# How an antibody Fv meets a PqqD family protein

The starting design is an antibody Fv that lays its heavy-chain CDR-H2 along a strand of the target, a PqqD family protein from Lachnospiraceae. CDR-H2 and CDR-H3 also rest against a target helix, while the light chain meets the loop leading into the strand.

Target sequence: MERDEKSSVTLSSSETQEHLPEGTKEENVRVFRANPNFLLREVAGESVLVPVGEAGMFENSVISLNETCSFLWKLFQEPRSAEDVIAEARKEYSDPDGEMEQGIKDFIREYLQYGLLKEE

Starting design: VH: QITLKESGPTLVKPTQTLTLTCTVSGFSLRDYGVHWIRQPPGKALEWLGVILLLGAVYQNAAFMSRLTITKDNSKNQVVLTMNNMDPVDTATYYCARSMKNSRVIDYWGQGTLVTVSS VL: DIQMTQSPSSLSASVGDRVTITCKASQDIDDDLAWYQQKPGKAPKLLIYDASNRFTGVPDRFSGSGYGTDFTFTISSLQPEDIATYFCQQYYSTPQTFGQGTKLEIK

Predicted complex (target, then binder):
């Protein structure tokens, strides 16, 4: 069943497959987890990541997440591979433009760059 | 050719809301983050925030809830909204692009002057 | 916030001179530092990123070095078109922050 608000989510990126660091052979699945020094909070109907602990000592910014990013963030509260997250997203969202897989890979790459995700 | 262009120039009165539109060309907002940075006359550049690929926004806590950054990928537009403007907010405002796979800012717009005066 | 302090705030040099500008971070930023050139009335241009990497199309006379808190930007042989303000920027943490700039003039 497709949800109207979730059906408008666009997860897209360029055509390249090298957005994620090349790890190893197919047998070594890369796994990622949300940095525990960022807490998700709801403020006035907005989802916000707040730096805490050690991150609170270095970061002086507010990170606002839309519904798509909040959903992905929640999935990464436990260690997961890109494939795990893609599979979970397919249970909840339709992908009419075929952009979900690359969008999730882009999310992972970007959040690693900002220290929001950690590779395990 | 990569370009970013800010709307304006703009004159606003104190307490009014500023809205700036950055129109980009030569790249997709699906692939690159876009920053807003300002430069008050005679002072250092000041980072305001960045909108990320899937629409999450990092913003400078110094501006608290005054600042909103949104985008429309299909229109190639990134929008900055800043509430409760004050004369100290007078500056040249720039939009700029992140380098791919990096937090480095590589291309800047020409900037737009925002003047806040009564 | 990480403070970026540039030195000198202005300098005057002759064509052909070696010019050196320094940037000091208030805490360790690894090599997450960029250098920009800004000419009057124009957009900043990226010259150096990751402390030492020249951006595409940037002439060889521009270079950078450093790691941690102390960074150096060098123009090996000053050219007339190099008149500009130069500033550093850290992207180790947010908010990203900028040096106050160094105004470079030709004697």
């Amino acid at each position: 069943m497709e949800r109207d608000e979730k059906s408008s989510v666009t997860l897209s990126s360029s055509e390249t497959q090298e957005h994620l660091p090349e790890g190893t052979k197919e047998e070594n699945v890369r796994v990622f987890r949300a940095n525990p020094n960022f807490l998700l909070r709801e403020v006035a109907g907005e989802s916000v990541l707040v730096p805490v602990g050690e991150a609170g000592m270095f970061e002086n910014s507010v990170i606002s997440l839309n519904e798509t990013c909040s959903f992905l963030w929640k999935l990464f509260q436990e260690p997961r591979s890109a494939e795990d997250v893609i599979a979970e997203a397919r249970k909840e969202y339709s992908d009419p433009d075929g952009e979900m897989e690359q969008g999730i890979k882009d999310f992972i790459r970007e959040y690693l760059q900002y220290g929001l995700l950690k590779e395990e | 050719q990569i370009t970013l262009k800010e709307s304006g120039p703009t004159l606003v009165k104190p307490t009014q809301t500023l809205t700036l539109t950055c129109t980009v060309s030569g790249f997709s907002l699906r692939d690159y983050g876009v920053h807003w940075i300002r430069q008050p006359p005679g002072k250092a550049l000041e980072w305001l925030g960045v909108i990320l690929l899937l629409g999450a926004v990092y913003q400078n806590a110094a501006f608290m809830s005054r600042l909103t950054i949104t985008k429309d990928n299909s229109k190639n537009q990134v929008v900055l909204t800043m509430n409760n403007m004050d004369p100290v907010d007078t500056a040249t405002y720039y939009c700029a692009r992140s380098m791919k796979n990096s937090r480095v800012i590589d291309y800047w717009g020409q900037g737009t002057l925002v003047t806040v005066s009564s | 916030d990480i403070q970026m302090t540039q030195s000198p705030s202005s300098l005057s040099a002759s064509v052909g001179d070696r010019v050196t500008i320094t940037c000091k971070a208030s805490q360790d930023i690894d090599d997450d530092l960029a250098w920009y050139q800004q000419k009057p009335g124009k957009a900043p241009k990226l010259l150096i990123y990751d402390a030492s990497n020249r951006f595409t199309g940037v002439p060889d006379r521009f270079s950078g070095s450093g790691y941690g808190t102390d960074f150096t930007f060098t123009i090996s042989s000053l050219q007339p078109e190099d008149i500009a303000t130069y500033f550093c920027q850290q992207y180790y943490s947010t908010p990203q922050t900028f040096g106050q700039g160094t105004k470079l003039e030709i004697k």

Binding has not been measured, and every structure and effect described here is a computed prediction. Binder residues carry HC (heavy chain) or LC (light chain), and residues without a prefix belong to the target. Numbering runs sequentially along each chain.

## The target's loop, strand and helix

What does LC T94->L do?

It is predicted to be strongly deleterious. The threonine hydrogen-bonds with E59, N60 and S61, whereas the mutant cannot be placed reliably on the target. Leucine may be too bulky for this spot.

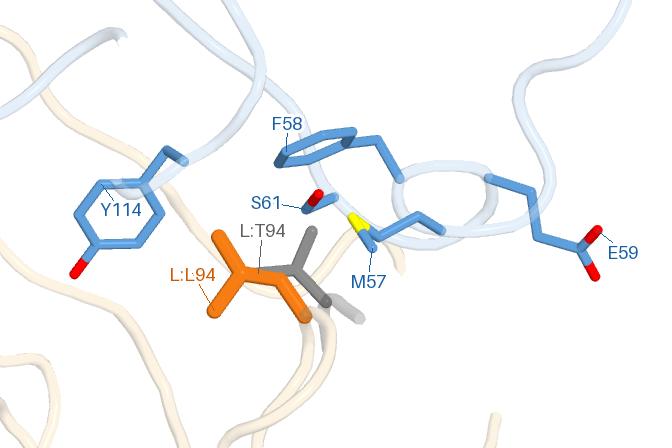
LC T94->L near E59 and S61, with the old side chain gray, the new one orange and target residues blue. Dashes in these pictures mark polar contacts in a single prediction; only those that persist from model to model count as bonds in the text.

How do HC L53->D, HC V57->K and HC S98->T fare together?

They bring a large predicted loss. Beforehand, HC L53 lies against D106 and E110, HC V57 pairs backbones with S64, and HC S98 grazes Y114. Afterward, no dependable arrangement emerges. An aspartate beside two acids could be repelled, but this step does not isolate it.

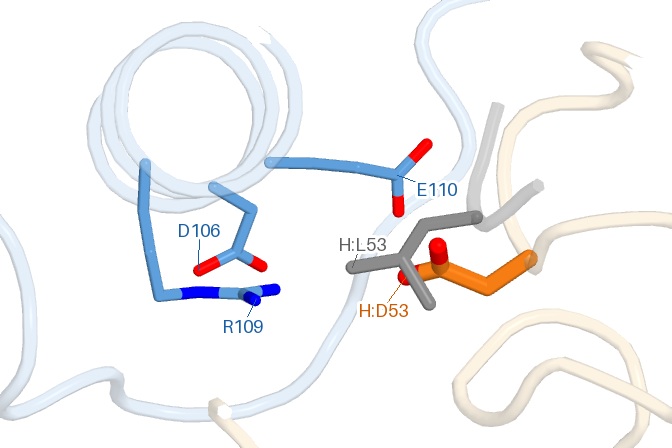
HC L53->D beside D106, R109 and E110.

What about HC L52->F, HC N101->D and HC R103->T?

The combination is computed to be highly unfavorable, so the starting design remains the current lead. All three original residues meet the helix: HC L52 at E110 and Y114, HC N101 at R109 and Q113, and HC R103 at Q113 and Y114. The mutant's placement is uncertain, and no single mutation can be blamed.

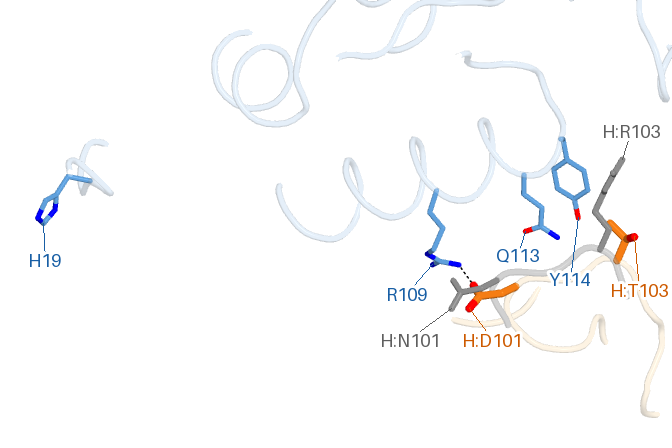
HC N101->D and HC R103->T with R109, Q113 and Y114.

What follows from HC Y58->L?

A large predicted gain makes this the current lead. Tyrosine lies against I63, Y114 and L116; leucine keeps I63 and Y114 and exchanges L116 for F58. Nearby, LC S93 gains contact with M57, and LC T94 trades its hydrogen bonds to E59 and N60 for a backbone bond to S61. The smaller, nonpolar side chain probably fits this hydrophobic patch more easily.

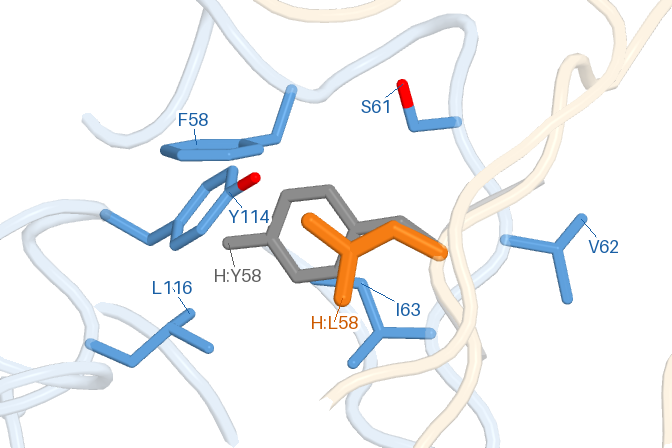
HC Y58->L among F58, I63, Y114 and L116.

How does the design respond to HC D31->K?

The mutation is predicted to be beneficial and is carried forward. Aspartate puts a negative charge near D106, while lysine forms a salt bridge with it. Turning repulsion into attraction likely outweighs the loss of the backbone hydrogen bond from HC N101 to Q113.

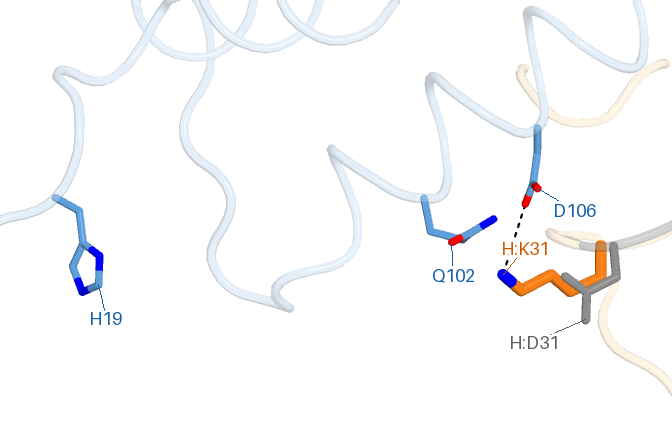
HC D31->K near Q102 and D106.

What happens with HC L58->W, LC Y92->N and LC S93->N?

The variant is a poorer predicted binder than the current lead. Tryptophan reaches F38 and L116 and hydrogen-bonds to S61, but gives up F58. Both light-chain positions lose touch with M57, and LC T94 leaves Y114. The large ring may displace its neighbors, although the asparagines could also be responsible.

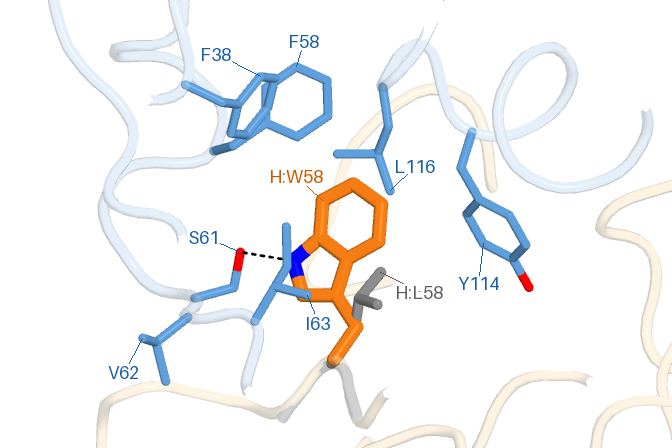
HC L58->W among F38, F58, S61, I63 and Y114.

Where do HC N101->D, HC R103->P and LC T94->V leave the design?

Together they are expected to hurt. Aspartate makes a salt bridge with R109, while proline keeps Y114 but loses arginine's hydrogen bond to the Q113 backbone. Valine gains F58 and lacks the hydroxyl that bonds to S61. The new bridge apparently does not offset the costs, which this step cannot separate.

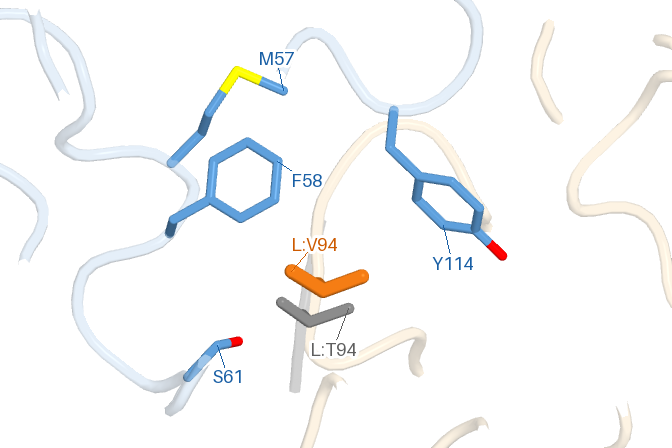
LC T94->V with F58, S61 and Y114.

## Around CDR-H1 and the tip of CDR-H2

What is the effect of HC L53->K?

It is computed to be strongly unfavorable. Lysine retains the packing and backbone hydrogen bond at E110, but loses leucine's contact with D106 and forms no salt bridge. HC N101 also loses its hydrogen bond to R109. Despite the neighboring acids, this position seems to need nonpolar packing more than charge.

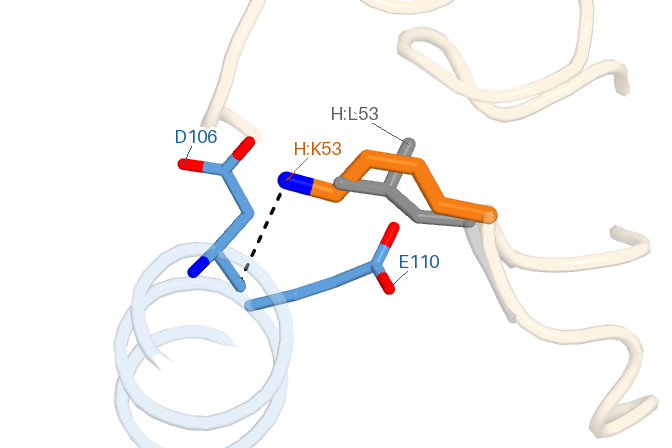
HC L53->K beside D106 and E110.

How does HC R30->T compare?

It is predicted to be neutral and is not kept. Arginine's salt bridge with E99 disappears, and threonine only brushes D106. The bridge probably contributes little, as is common for charge pairs exposed to water.

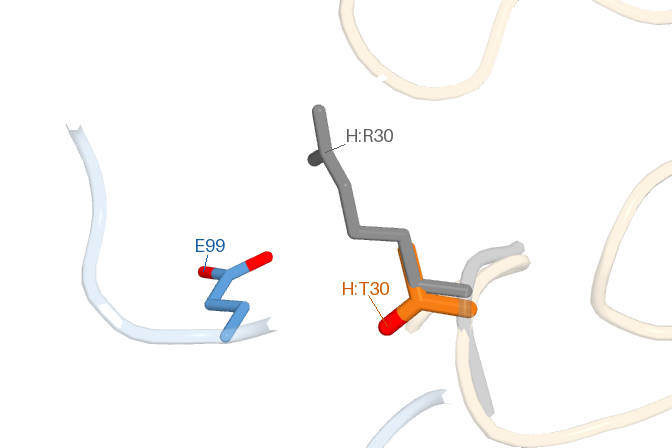
HC R30->T and the target's E99.

What comes of HC A56->D?

The result is a predicted loss. Alanine sits against C69; aspartate also reaches L65 and hydrogen-bonds to Y111, but brings its charge close to E110. Repulsion and the cost of burying an acid plausibly outweigh the added contacts.

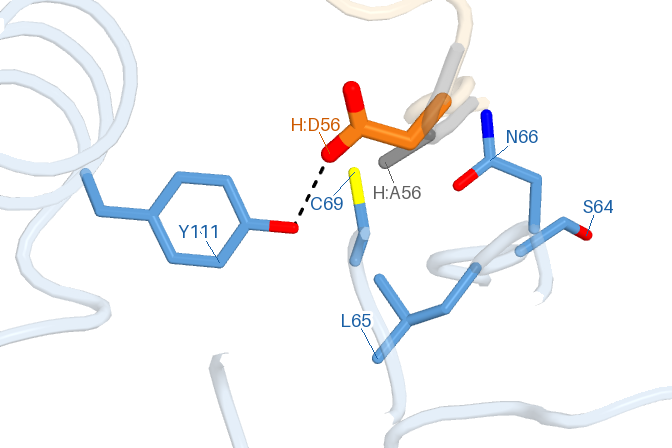
HC A56->D among L65, C69 and Y111.

And HC G55->R?

This is a much poorer predicted binder. Glycine skims N66 and C69, and arginine makes similarly faint contact with S64 and N66. Meanwhile, HC A56 loses its packing against C69, as does HC R103 against Q113. Glycine may permit a backbone turn that arginine strains.

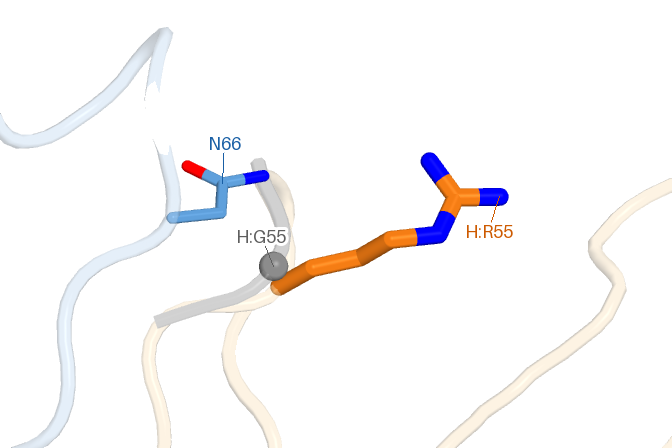
HC G55->R next to N66.

What do HC L54->H, HC A56->M and HC L58->N do in combination?

They are predicted to be highly deleterious. Histidine keeps N66 and F107 and adds a hydrogen bond to the G103 backbone. Methionine extends to I63, L65, Y111 and L116, while asparagine abandons I63 and Y114 for hydrogen bonds with S61 and V62. The binder shifts on the target. Crowding or a polar group in the hydrophobic patch might explain the result.

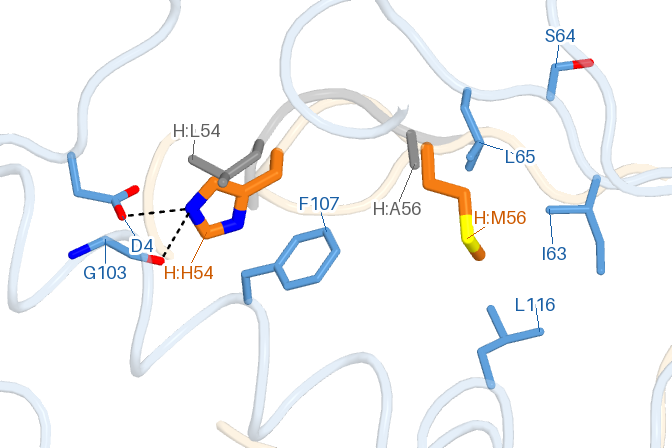
HC L54->H and HC A56->M with I63, L65, G103 and F107.

## Along the strand and around the target's Y114

What changes with HC Q59->Y?

The predicted effect is neutral, and the current lead stands. Both residues pair backbones with V62, and tyrosine adds contact with S64. The backbone bond, which either residue can supply, appears to be what matters.

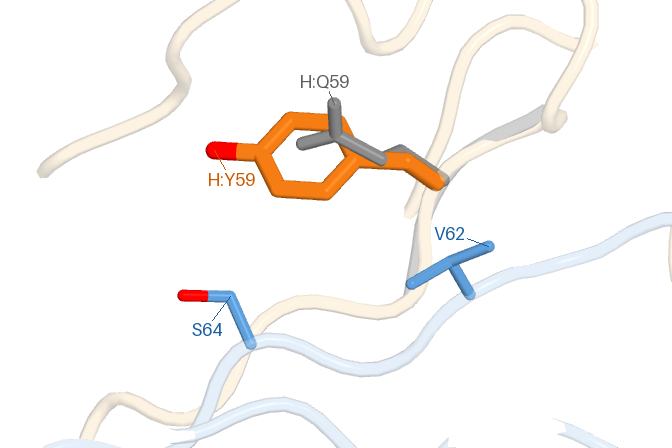
HC Q59->Y near V62 and S64, with the old binder laid onto the new pose.

How do HC L52->K, HC L58->M and HC S102->F turn out?

They are expected to hurt badly. In the current lead, both leucines rest on Y114 and HC S102 lightly touches Q113. The variant has no trustworthy modelled position, so its contacts cannot reveal the cause.

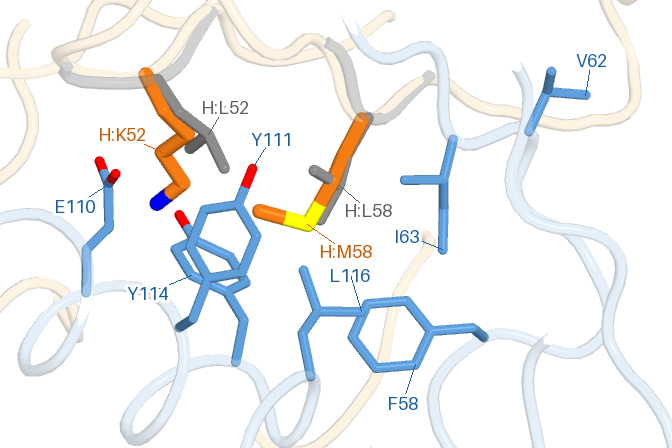
HC L58->M and HC L52->K near I63, E110 and Y114, with the variant laid onto the earlier design's pose.

What does LC T94->V do by itself?

It is predicted to be neutral and is not adopted. Valine gives up the hydrogen bonds to S61 but lies against F58, S61 and Y114 and pairs backbones with M57. Given the leucine result, a small, beta-branched shape seems more important than the hydroxyl. This also suggests that valine alone does not explain the earlier loss alongside HC N101->D and HC R103->P.

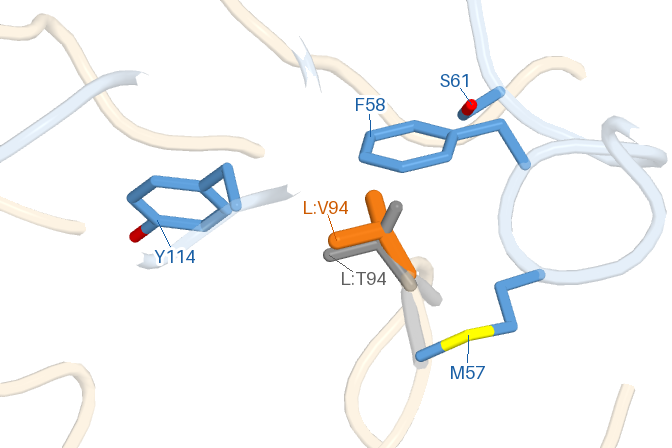
LC T94->V among M57, F58, S61 and Y114.

What results from HC N101->S, HC R103->P and LC P95->G?

The set is computed to be favorable and becomes the current lead. Serine releases R109 and makes a backbone hydrogen bond to Q113. Proline lies against Q113 and Y114 without arginine's hydrogen bond. Glycine gives up packing on N60, while LC I2 and LC Q27 gain F58 and HC L52 gains Y111. A more flexible CDR-L3 might let the light chain settle around F58, but no mutation can be credited alone.

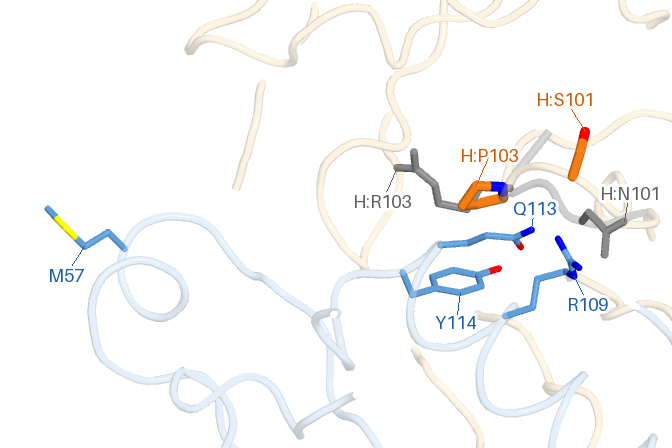
HC R103->P and HC N101->S with R109, Q113 and Y114.

## The whole interface

The best design of the series carries HC D31->K, HC Y58->L, HC N101->S, HC R103->P and LC P95->G. It is a far better predicted binder than the start, and its interface is modelled with confidence.

Final design: VH: QITLKESGPTLVKPTQTLTLTCTVSGFSLRKYGVHWIRQPPGKALEWLGVILLLGAVLQNAAFMSRLTITKDNSKNQVVLTMNNMDPVDTATYYCARSMKSSPVIDYWGQGTLVTVSS VL: DIQMTQSPSSLSASVGDRVTITCKASQDIDDDLAWYQQKPGKAPKLLIYDASNRFTGVPDRFSGSGYGTDFTFTISSLQPEDIATYFCQQYYSTGQTFGQGTKLEIK

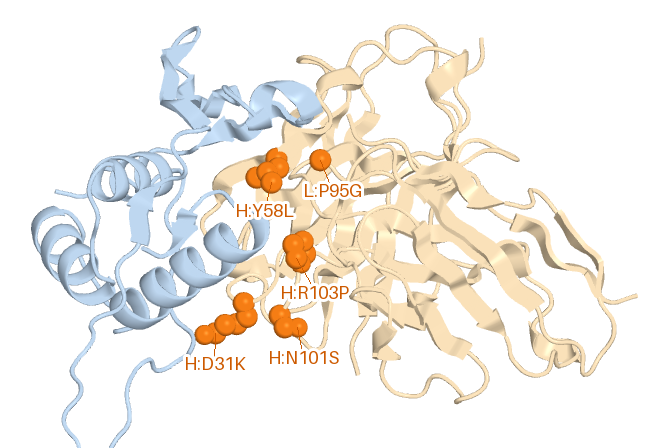
The final complex, with the target pale blue, the binder pale orange and side chains that differ from the start as orange spheres.

The predictions favor a binder that pairs its backbone with S64, V62 and N60 through HC V57, HC Q59 and HC A61. They favor leucines at HC 52, HC 53 and HC 54 against the helix, and especially leucine over a large aromatic at HC 58, beside I63 and Y114. They also prefer a positive charge at HC 31 facing D106, glycine at HC 55, alanine over aspartate at HC 56, and threonine or valine at LC 94. HC S101, HC P103 and LC G95 are supported only as a set.

The same predictions argue against charge at HC 53, acids facing D106 or E110, and long side chains at HC 55 or LC 94.